Engineer: The target is primosomal replication protein N from Alteromonadaceae, possibly just one domain of it: MFENSLVIAGQIASQPVRKTSPAGIEHCYLVLEHSSEQLEAGLVRRVWCKIRVIASGQPITTQTNNLQLGMAIRVTGFIQRQEMASGVAQLVIHAKQIERLD

The starting binder is a nanobody, numbered sequentially along its chain: EVQLQASGGGLVQAGGSLRLSCAASGSDFGIESMAWYRQSPGKERELVAKSDALGNNYADSVKGRFTISNDAAKNTVDLQMNSLKPEDTAVYYCNAEVILVDDDRFDEEDVWGQGTQVTVSS

In silico complex, binder last:
Amino acid sequence: MFENSLVIAGQIASQPVRKTSPAGIEHCYLVLEHSSEQLEAGLVRRVWCKIRVIASGQPITTQTNNLQLGMAIRVTGFIQRQEMASGVAQLVIHAKQIERLD
Amino acid sequence: EVQLQASGGGLVQAGGSLRLSCAASGSDFGIESMAWYRQSPGKERELVAKSDALGNNYADSVKGRFTISNDAAKNTVDLQMNSLKPEDTAVYYCNAEVILVDDDRFDEEDVWGQGTQVTVSS
């Protein structure tokens, strides 16, 4: 059994898309944009990335109700691979907790 | 599928103003950014202004004269163009970066509108 946990903070970079599956499960989809400065090998590295965030089912989707473009949030969750329509595989964070930082 | 509809172009004298508008429509999408580009004959398409979560960005040639604004509730972006110069004559294109949701996954896509002609006479 291997650990799989990621904590990342940033600004919401897309309008959240909310959709309920036929099984009645709510989902929220958004892109998070992260920027920071990290120390690596004694040097400051400027870090920038976007990561796809999916929140699925209760209780996590209640935490997404008021999220909007531009808000600062912290996401805690696990990483999963998702194949895009383009055929390129991307990493997605499945949120277990979303905290507003504003 | 997402479509962009641009409007508001036309002919104006130098020093005048125009307002361009662009509306995004479709289902199961969310906007990351909206932007205006322009292209003059014989030149490459260039970014004029862009609005995203981090704010607004402008080409140096239009700073102080053009203002981009968006209405997230209507999925529209406007470009207010003041103090127009003959050099601003171009076809203006609306662009959006969007997320699209299909089943249990989502993708990102660039969408372009049809151009609208802006002509500034001296």

How does it sit?

Analyst: The structures and outcomes here all come from computation, not laboratory measurement. The nanobody lies mostly against the target's strands. Its CDR3 runs from target Ser14 and Val17 across Tyr29 and Arg52 to the stretch from Gln82 to Ala85. In CDR1, the Ile31 backbone hydrogen-bonds to target Gln15, while Asp28 and Glu32 pair with target lysines. CDR2 rests on target Leu69.

Engineer: Binder Glu32 touches target Ser14 and forms a salt bridge with Lys50. Binder Phe106 lies against target Tyr29, Arg52 and Ile54, with a backbone hydrogen bond to Gln82. Does E32S/F106Q strengthen or weaken the complex?

Analyst: It weakens it greatly in the prediction, leaving no reliable pose. Polar glutamine may be a poor substitute for a hydrophobic ring, but the two replacements can't be separated.

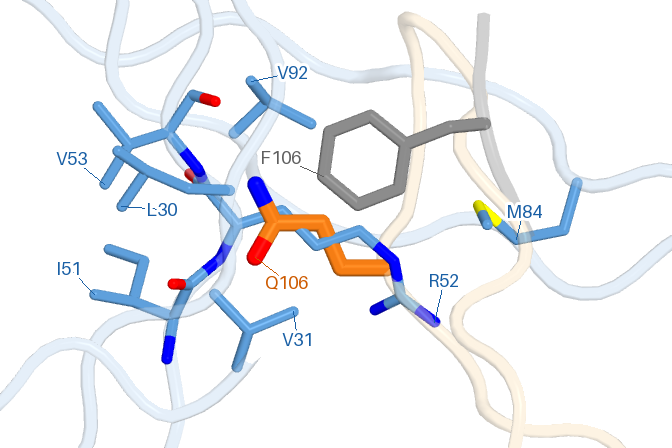
F106Q overlaid on the earlier pose near target Val31, Arg52 and Met84, with the old side chain gray, the new one orange and target residues blue. In every panel, a dashed line is a polar contact in that particular model; a bond that most other predictions lack is treated as absent in the text.

Engineer: Would E32D/L54F make the binder better? It shortens that same glutamate and changes binder Leu54, which only grazes target Gln11 and Glu33.

Analyst: Probably not; it looks far worse, and the model can't place it with confidence. Aspartate may reach less well, or phenylalanine may suit those polar neighbours badly.

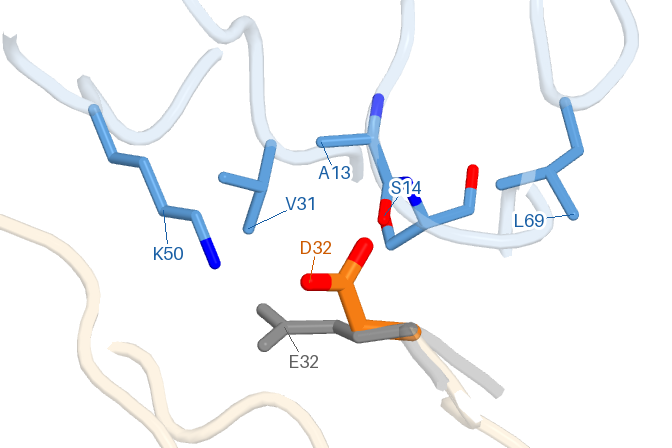
E32D overlaid on the earlier pose, near target Ser14, Val31 and Lys50.

Engineer: Binder Ile99 rests against target Ser14 and Val17. Is the I99D variant worse at binding than the template, our best design so far?

Analyst: Yes, it is predicted to be much worse, with no dependable pose. Isoleucine probably fits snugly here, and covering a charged aspartate would cost it its contact with water.

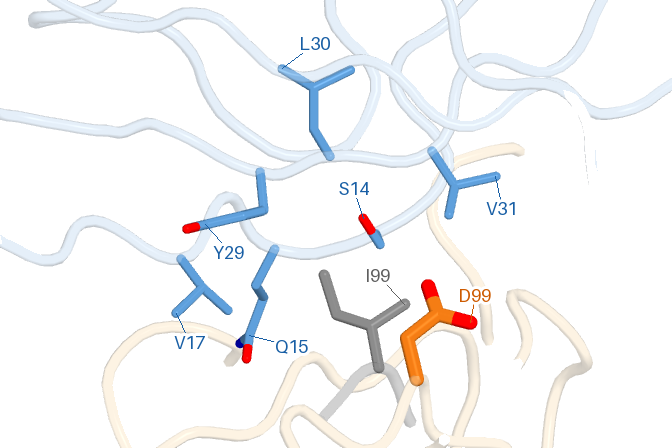
I99D overlaid on the earlier pose, near target Ser14, Val17 and Val31.

Engineer: Take Ile99 again, along with binder Asp107, which touches target Met84 and hydrogen-bonds to the Ala85 backbone. If I99L/D107V were the only difference from the template, would binding remain the same?

Analyst: No, predicted binding would fall steeply, and the placement becomes uncertain. Leucine branches differently from isoleucine, and valine's side chain can't hydrogen-bond. Either might be responsible.

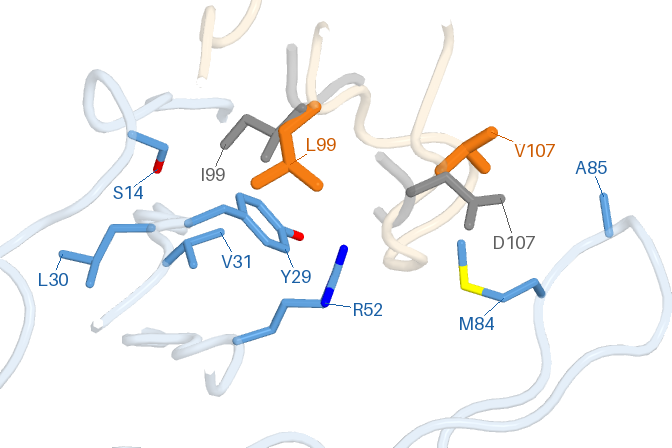
I99L/D107V, with target Ser14, Val31, Met84 and Ala85.

Engineer: Binder Gly30 just brushes target Gln15 and Val17. What's the verdict on G30P?

Analyst: Very unfavourable, with much weaker predicted binding and no credible pose. Glycine allows backbone shapes that other residues resist, and the neighbouring Ile31 may need one of them to meet target Gln15.

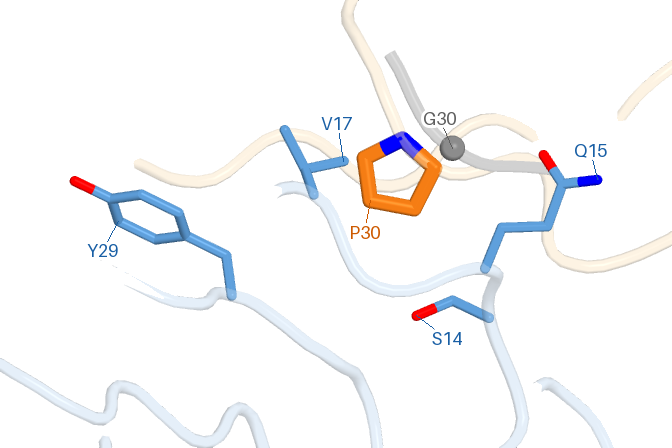
G30P overlaid on the earlier pose, near target Gln15 and Val17.

Engineer: Binder Asp28 has a salt bridge with target Lys19. Binder Arg105 lies against target Gln82 and Glu83 and hydrogen-bonds to the backbone of Glu83 and Met84. Can you tell me whether D28E/R105L improves affinity?

Analyst: No, predicted affinity drops sharply, and no convincing pose emerges. Leucine can't replace arginine's side-chain hydrogen bonds, and the longer glutamate might misplace its charge.

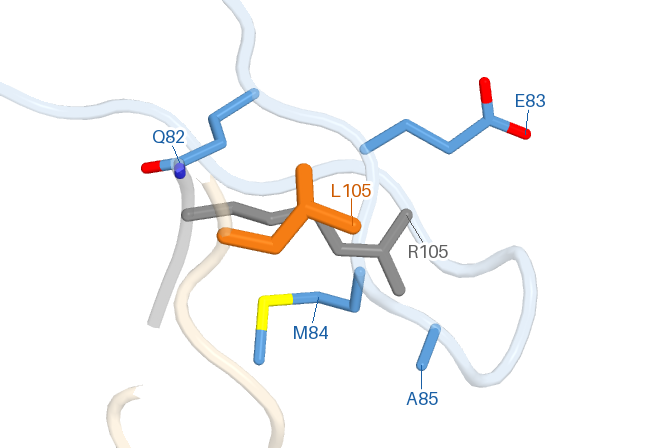
R105L, with target Gln82, Glu83, Met84 and Ala85.

Engineer: Binder Asp103 makes only glancing contact with target Tyr29. Does D103G strengthen or weaken the complex?

Analyst: It does neither in the prediction. Glycine grazes Tyr29 too, so this side chain seems to contribute little. The starting design remains the template.

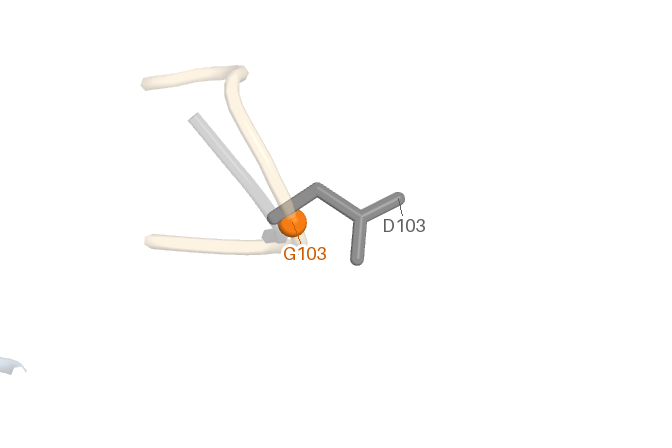
D103G, with no target residue close enough to be drawn.

Engineer: Binder Asp104 lightly touches target Tyr29 and Gln82, and Phe106 lies on that Tyr29, Arg52 and Ile54 patch. Would D104G/F106I make the binder better?

Analyst: Probably, yes, and this variant becomes the template. The Gly104 backbone hydrogen-bonds to target Gln82. Ile106 sits against target Tyr29 and Arg52, with backbone bonds to Arg52 and Gln90. Meanwhile, binder Asp107 loses its bond to target Ala85, and binder Glu108 its packing and salt bridge with Arg52. The loop may settle more closely along the strands, though neither replacement can take the credit alone.

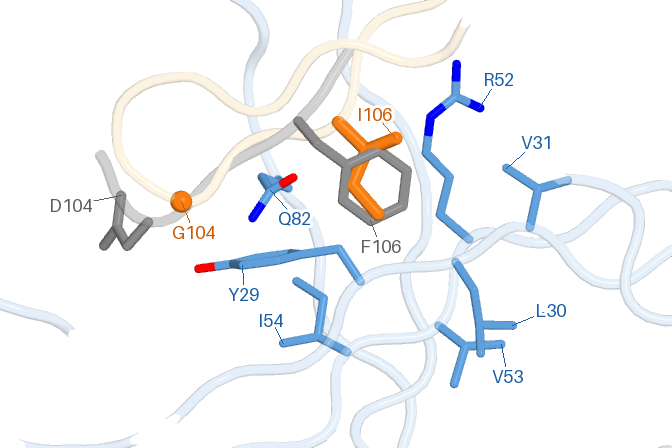
D104G/F106I, with target Tyr29, Arg52, Ile54 and Gln82.

Engineer: In this template, binder Glu32 lies against target Ser14, and Gly104 has that bond to Gln82. Is the E32I/G104D variant worse at binding?

Analyst: Yes, it is predicted to be worse. Ile32 still touches target Ser14, while Asp104 keeps the Gln82 bond and adds one to target Tyr29. Binder Ala72 and Arg105 also gain contacts, with target Gln15 and Glu83 respectively, so the contacts don't explain the decline.

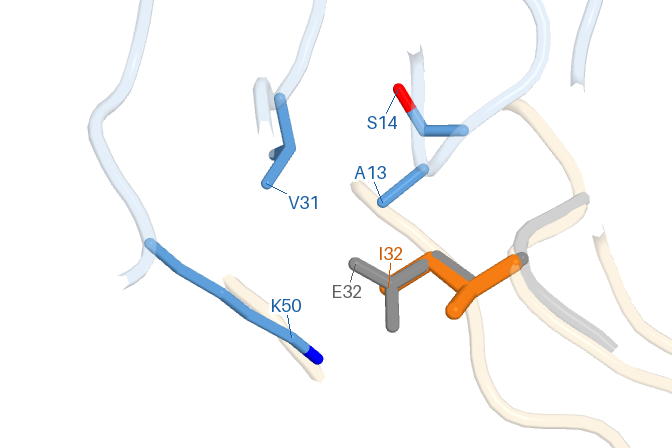
E32I, with target Ala13, Ser14, Val31 and Lys50.

Engineer: Binder Asp28 still pairs with target Lys19. Arg105 now touches target Gln82 and Met84 and bonds to the Glu83 backbone. With D28R/R105Y as the only difference, would binding remain the same?

Analyst: No, it is expected to decrease greatly, with no trustworthy pose. Arginine at 28 would bring like charges together, and tyrosine may not reproduce Arg105's hydrogen bonding.

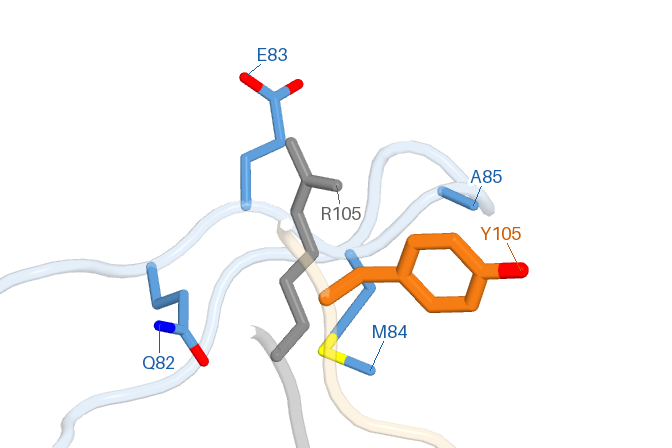
R105Y overlaid on the earlier pose, near target Gln82, Glu83 and Met84.

Engineer: What's the verdict on R105L/D107M? It changes the same arginine and binder Asp107, which rests on target Met84.

Analyst: Strongly unfavourable for predicted binding, and the pose is unresolved. This part of the loop may need polar side chains, even beside a methionine, though neither position is tested alone.

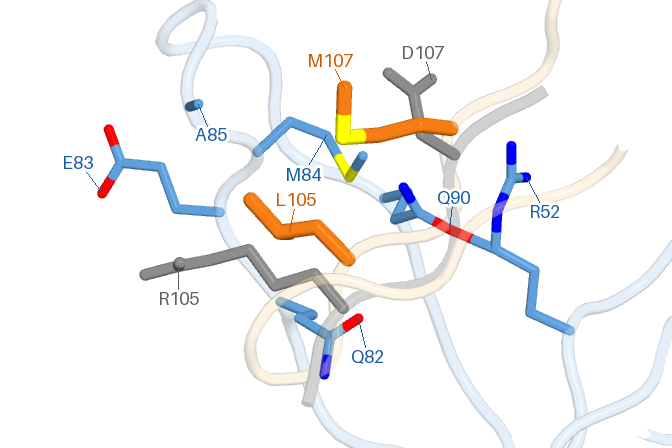
R105L/D107M overlaid on the earlier pose, near target Gln82, Glu83 and Met84.

Engineer: Besides Asp107 on target Met84, there is binder Glu108, which skims target Val31 and Arg52. Does D107L/E108Q improve affinity?

Analyst: No, computed affinity drops a long way, and the binder finds no clear placement. Both replacements remove negative charge near target Lys50 and Arg52, which may matter even without a direct salt bridge.

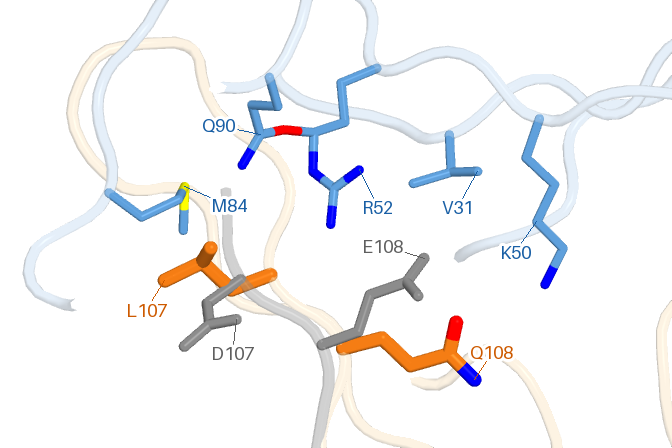
D107L/E108Q overlaid on the earlier pose, near target Lys50, Arg52 and Met84.

Engineer: Binder Leu54 is now only just in touch with target Gln11. Does L54R strengthen or weaken the complex?

Analyst: It strengthens it in the prediction, so L54R joins the template. Arg54 forms a salt bridge with target Glu33. A long, positive side chain apparently suits this polar edge, where leucine did little.

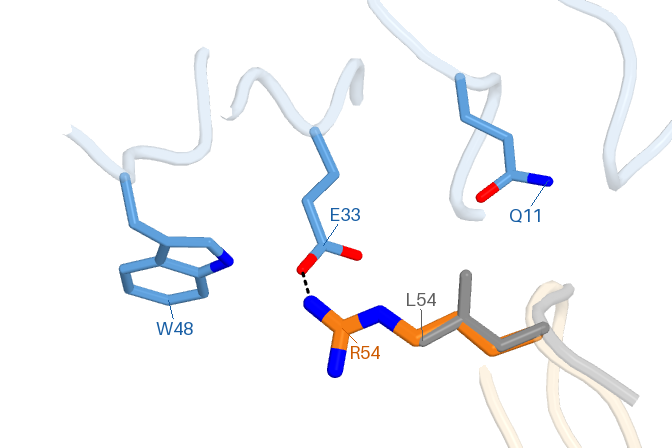
L54R, with target Gln11, Glu33 and Trp48.

Engineer: Would G30S make the binder better? The glycine still has only slight contact with target Gln15 and Val17.

Analyst: Probably not; it looks far worse. Ser30 hydrogen-bonds to the target's Gln15 backbone, but binder Ile31 loses its packing and backbone bonds there. Binder Glu32 gains contacts with target Val31 and Lys50, and binder Ala53 with Ala13, evidently without compensating. As with proline, replacing glycine seems to disturb how CDR1 sits.

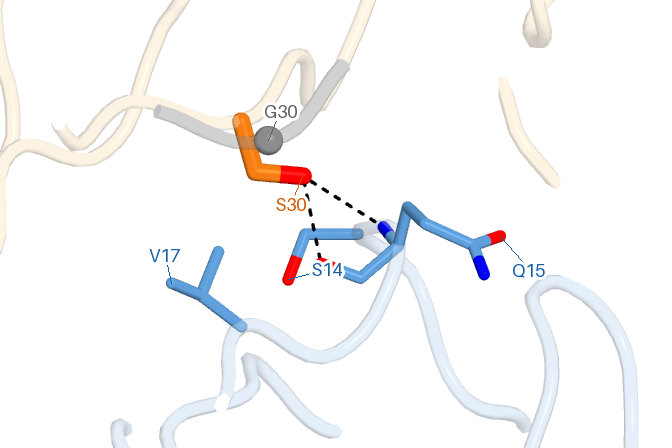
G30S, with target Ser14, Gln15 and Val17.

Engineer: Binder Val101 lies against target Val17 and Tyr29, and Asp28 has its Lys19 salt bridge. Is the D28N/V101T variant worse than the template?

Analyst: Yes, far worse by prediction. Asn28 still touches target Lys19, but the salt bridge is gone. Thr101 keeps valine's neighbours while bringing a hydroxyl into a largely hydrophobic contact. Either could outweigh the new packing of binder Ile106 on target Leu30 and binder Glu108 on Arg52.

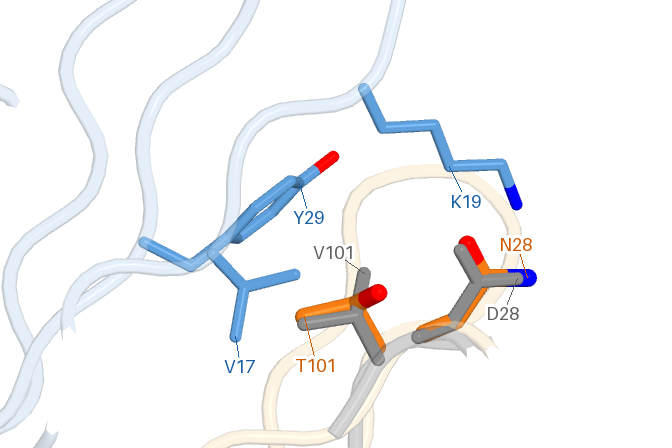
D28N/V101T, with target Val17, Lys19 and Tyr29.

Engineer: Binder Glu32 rests on target Ser14, and the Gly104 backbone bonds to target Gln82. With E32M/G104L as the only difference, would binding remain the same?

Analyst: No, it is predicted to increase, making this the template. Met32 spreads over target Ala13, Ser14 and Val31. Leu104 lies against target His27 and Ile54, with a backbone bond to Tyr29. Binder Ile106 regains target Ile54, and binder Asp102 and Glu108 form salt bridges with target Lys19 and Lys50 respectively. Broader hydrophobic contact is a plausible cause, but each replacement's share is unknown.

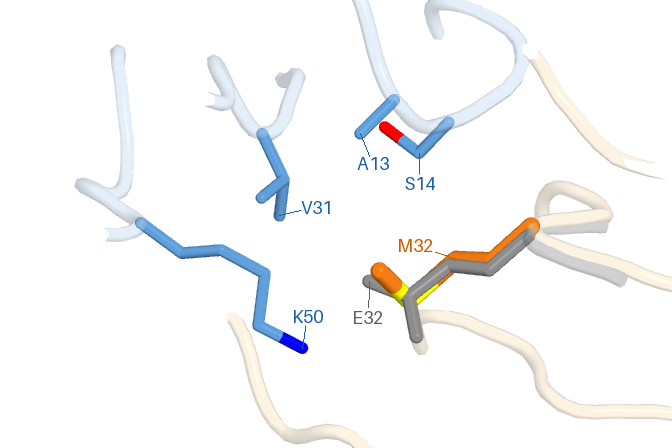
E32M, with target Ala13, Ser14, Val31 and Lys50.

Engineer: Binder Ile99 still sits against target Ser14 and Val17. What's the verdict on I99R?

Analyst: Highly unfavourable, with much weaker predicted binding and no settled pose. Arginine is probably too long and too charged for a spot that seems shaped for isoleucine.

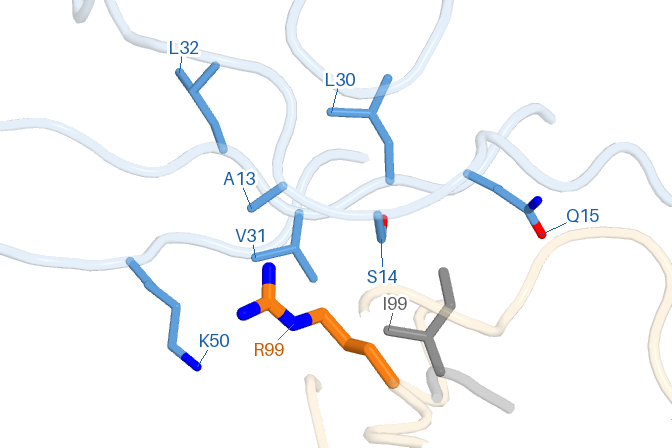
I99R overlaid on the earlier pose, near target Ser14, Val31 and Lys50.

Engineer: Which design is best overall?

Analyst: The one carrying E32M/L54R/D104L/F106I relative to the start. Its predicted binding is far better, and its interface is modelled with confidence: EVQLQASGGGLVQAGGSLRLSCAASGSDFGIMSMAWYRQSPGKERELVAKSDARGNNYADSVKGRFTISNDAAKNTVDLQMNSLKPEDTAVYYCNAEVILVDDLRIDEEDVWGQGTQVTVSS

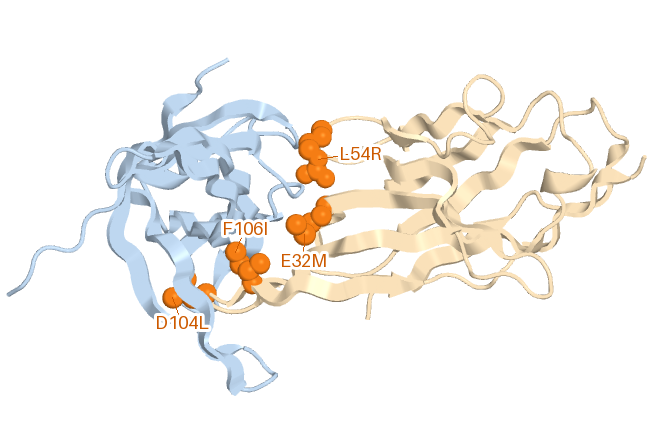
The whole final complex, with the target pale blue, the binder pale orange and side chains that differ from the start as orange spheres.

Engineer: So what does this target want from a binder?

Analyst: The predictions favor hydrophobic side chains across its strands: binder Ile99 and Val101 around target Val17, Leu104 and Ile106 around target Tyr29 and Ile54, and Met32 over target Ala13 and Val31. Around these, they favor complementary charges, with binder Asp28 and Asp102 at target Lys19, Glu108 at Lys50 and Arg54 at Glu33. They also favor glycine at binder position 30, probably to preserve Ile31's backbone bonds to target Gln15.

The clearest things to avoid are a charge at binder position 99 and proline or serine at 30. Binder Asp28, Arg105 and Asp107 also look worth keeping, although they were only changed in pairs of replacements, as were positions 32, 101, 104, 106 and 108. Binder position 103 tolerates losing its side chain.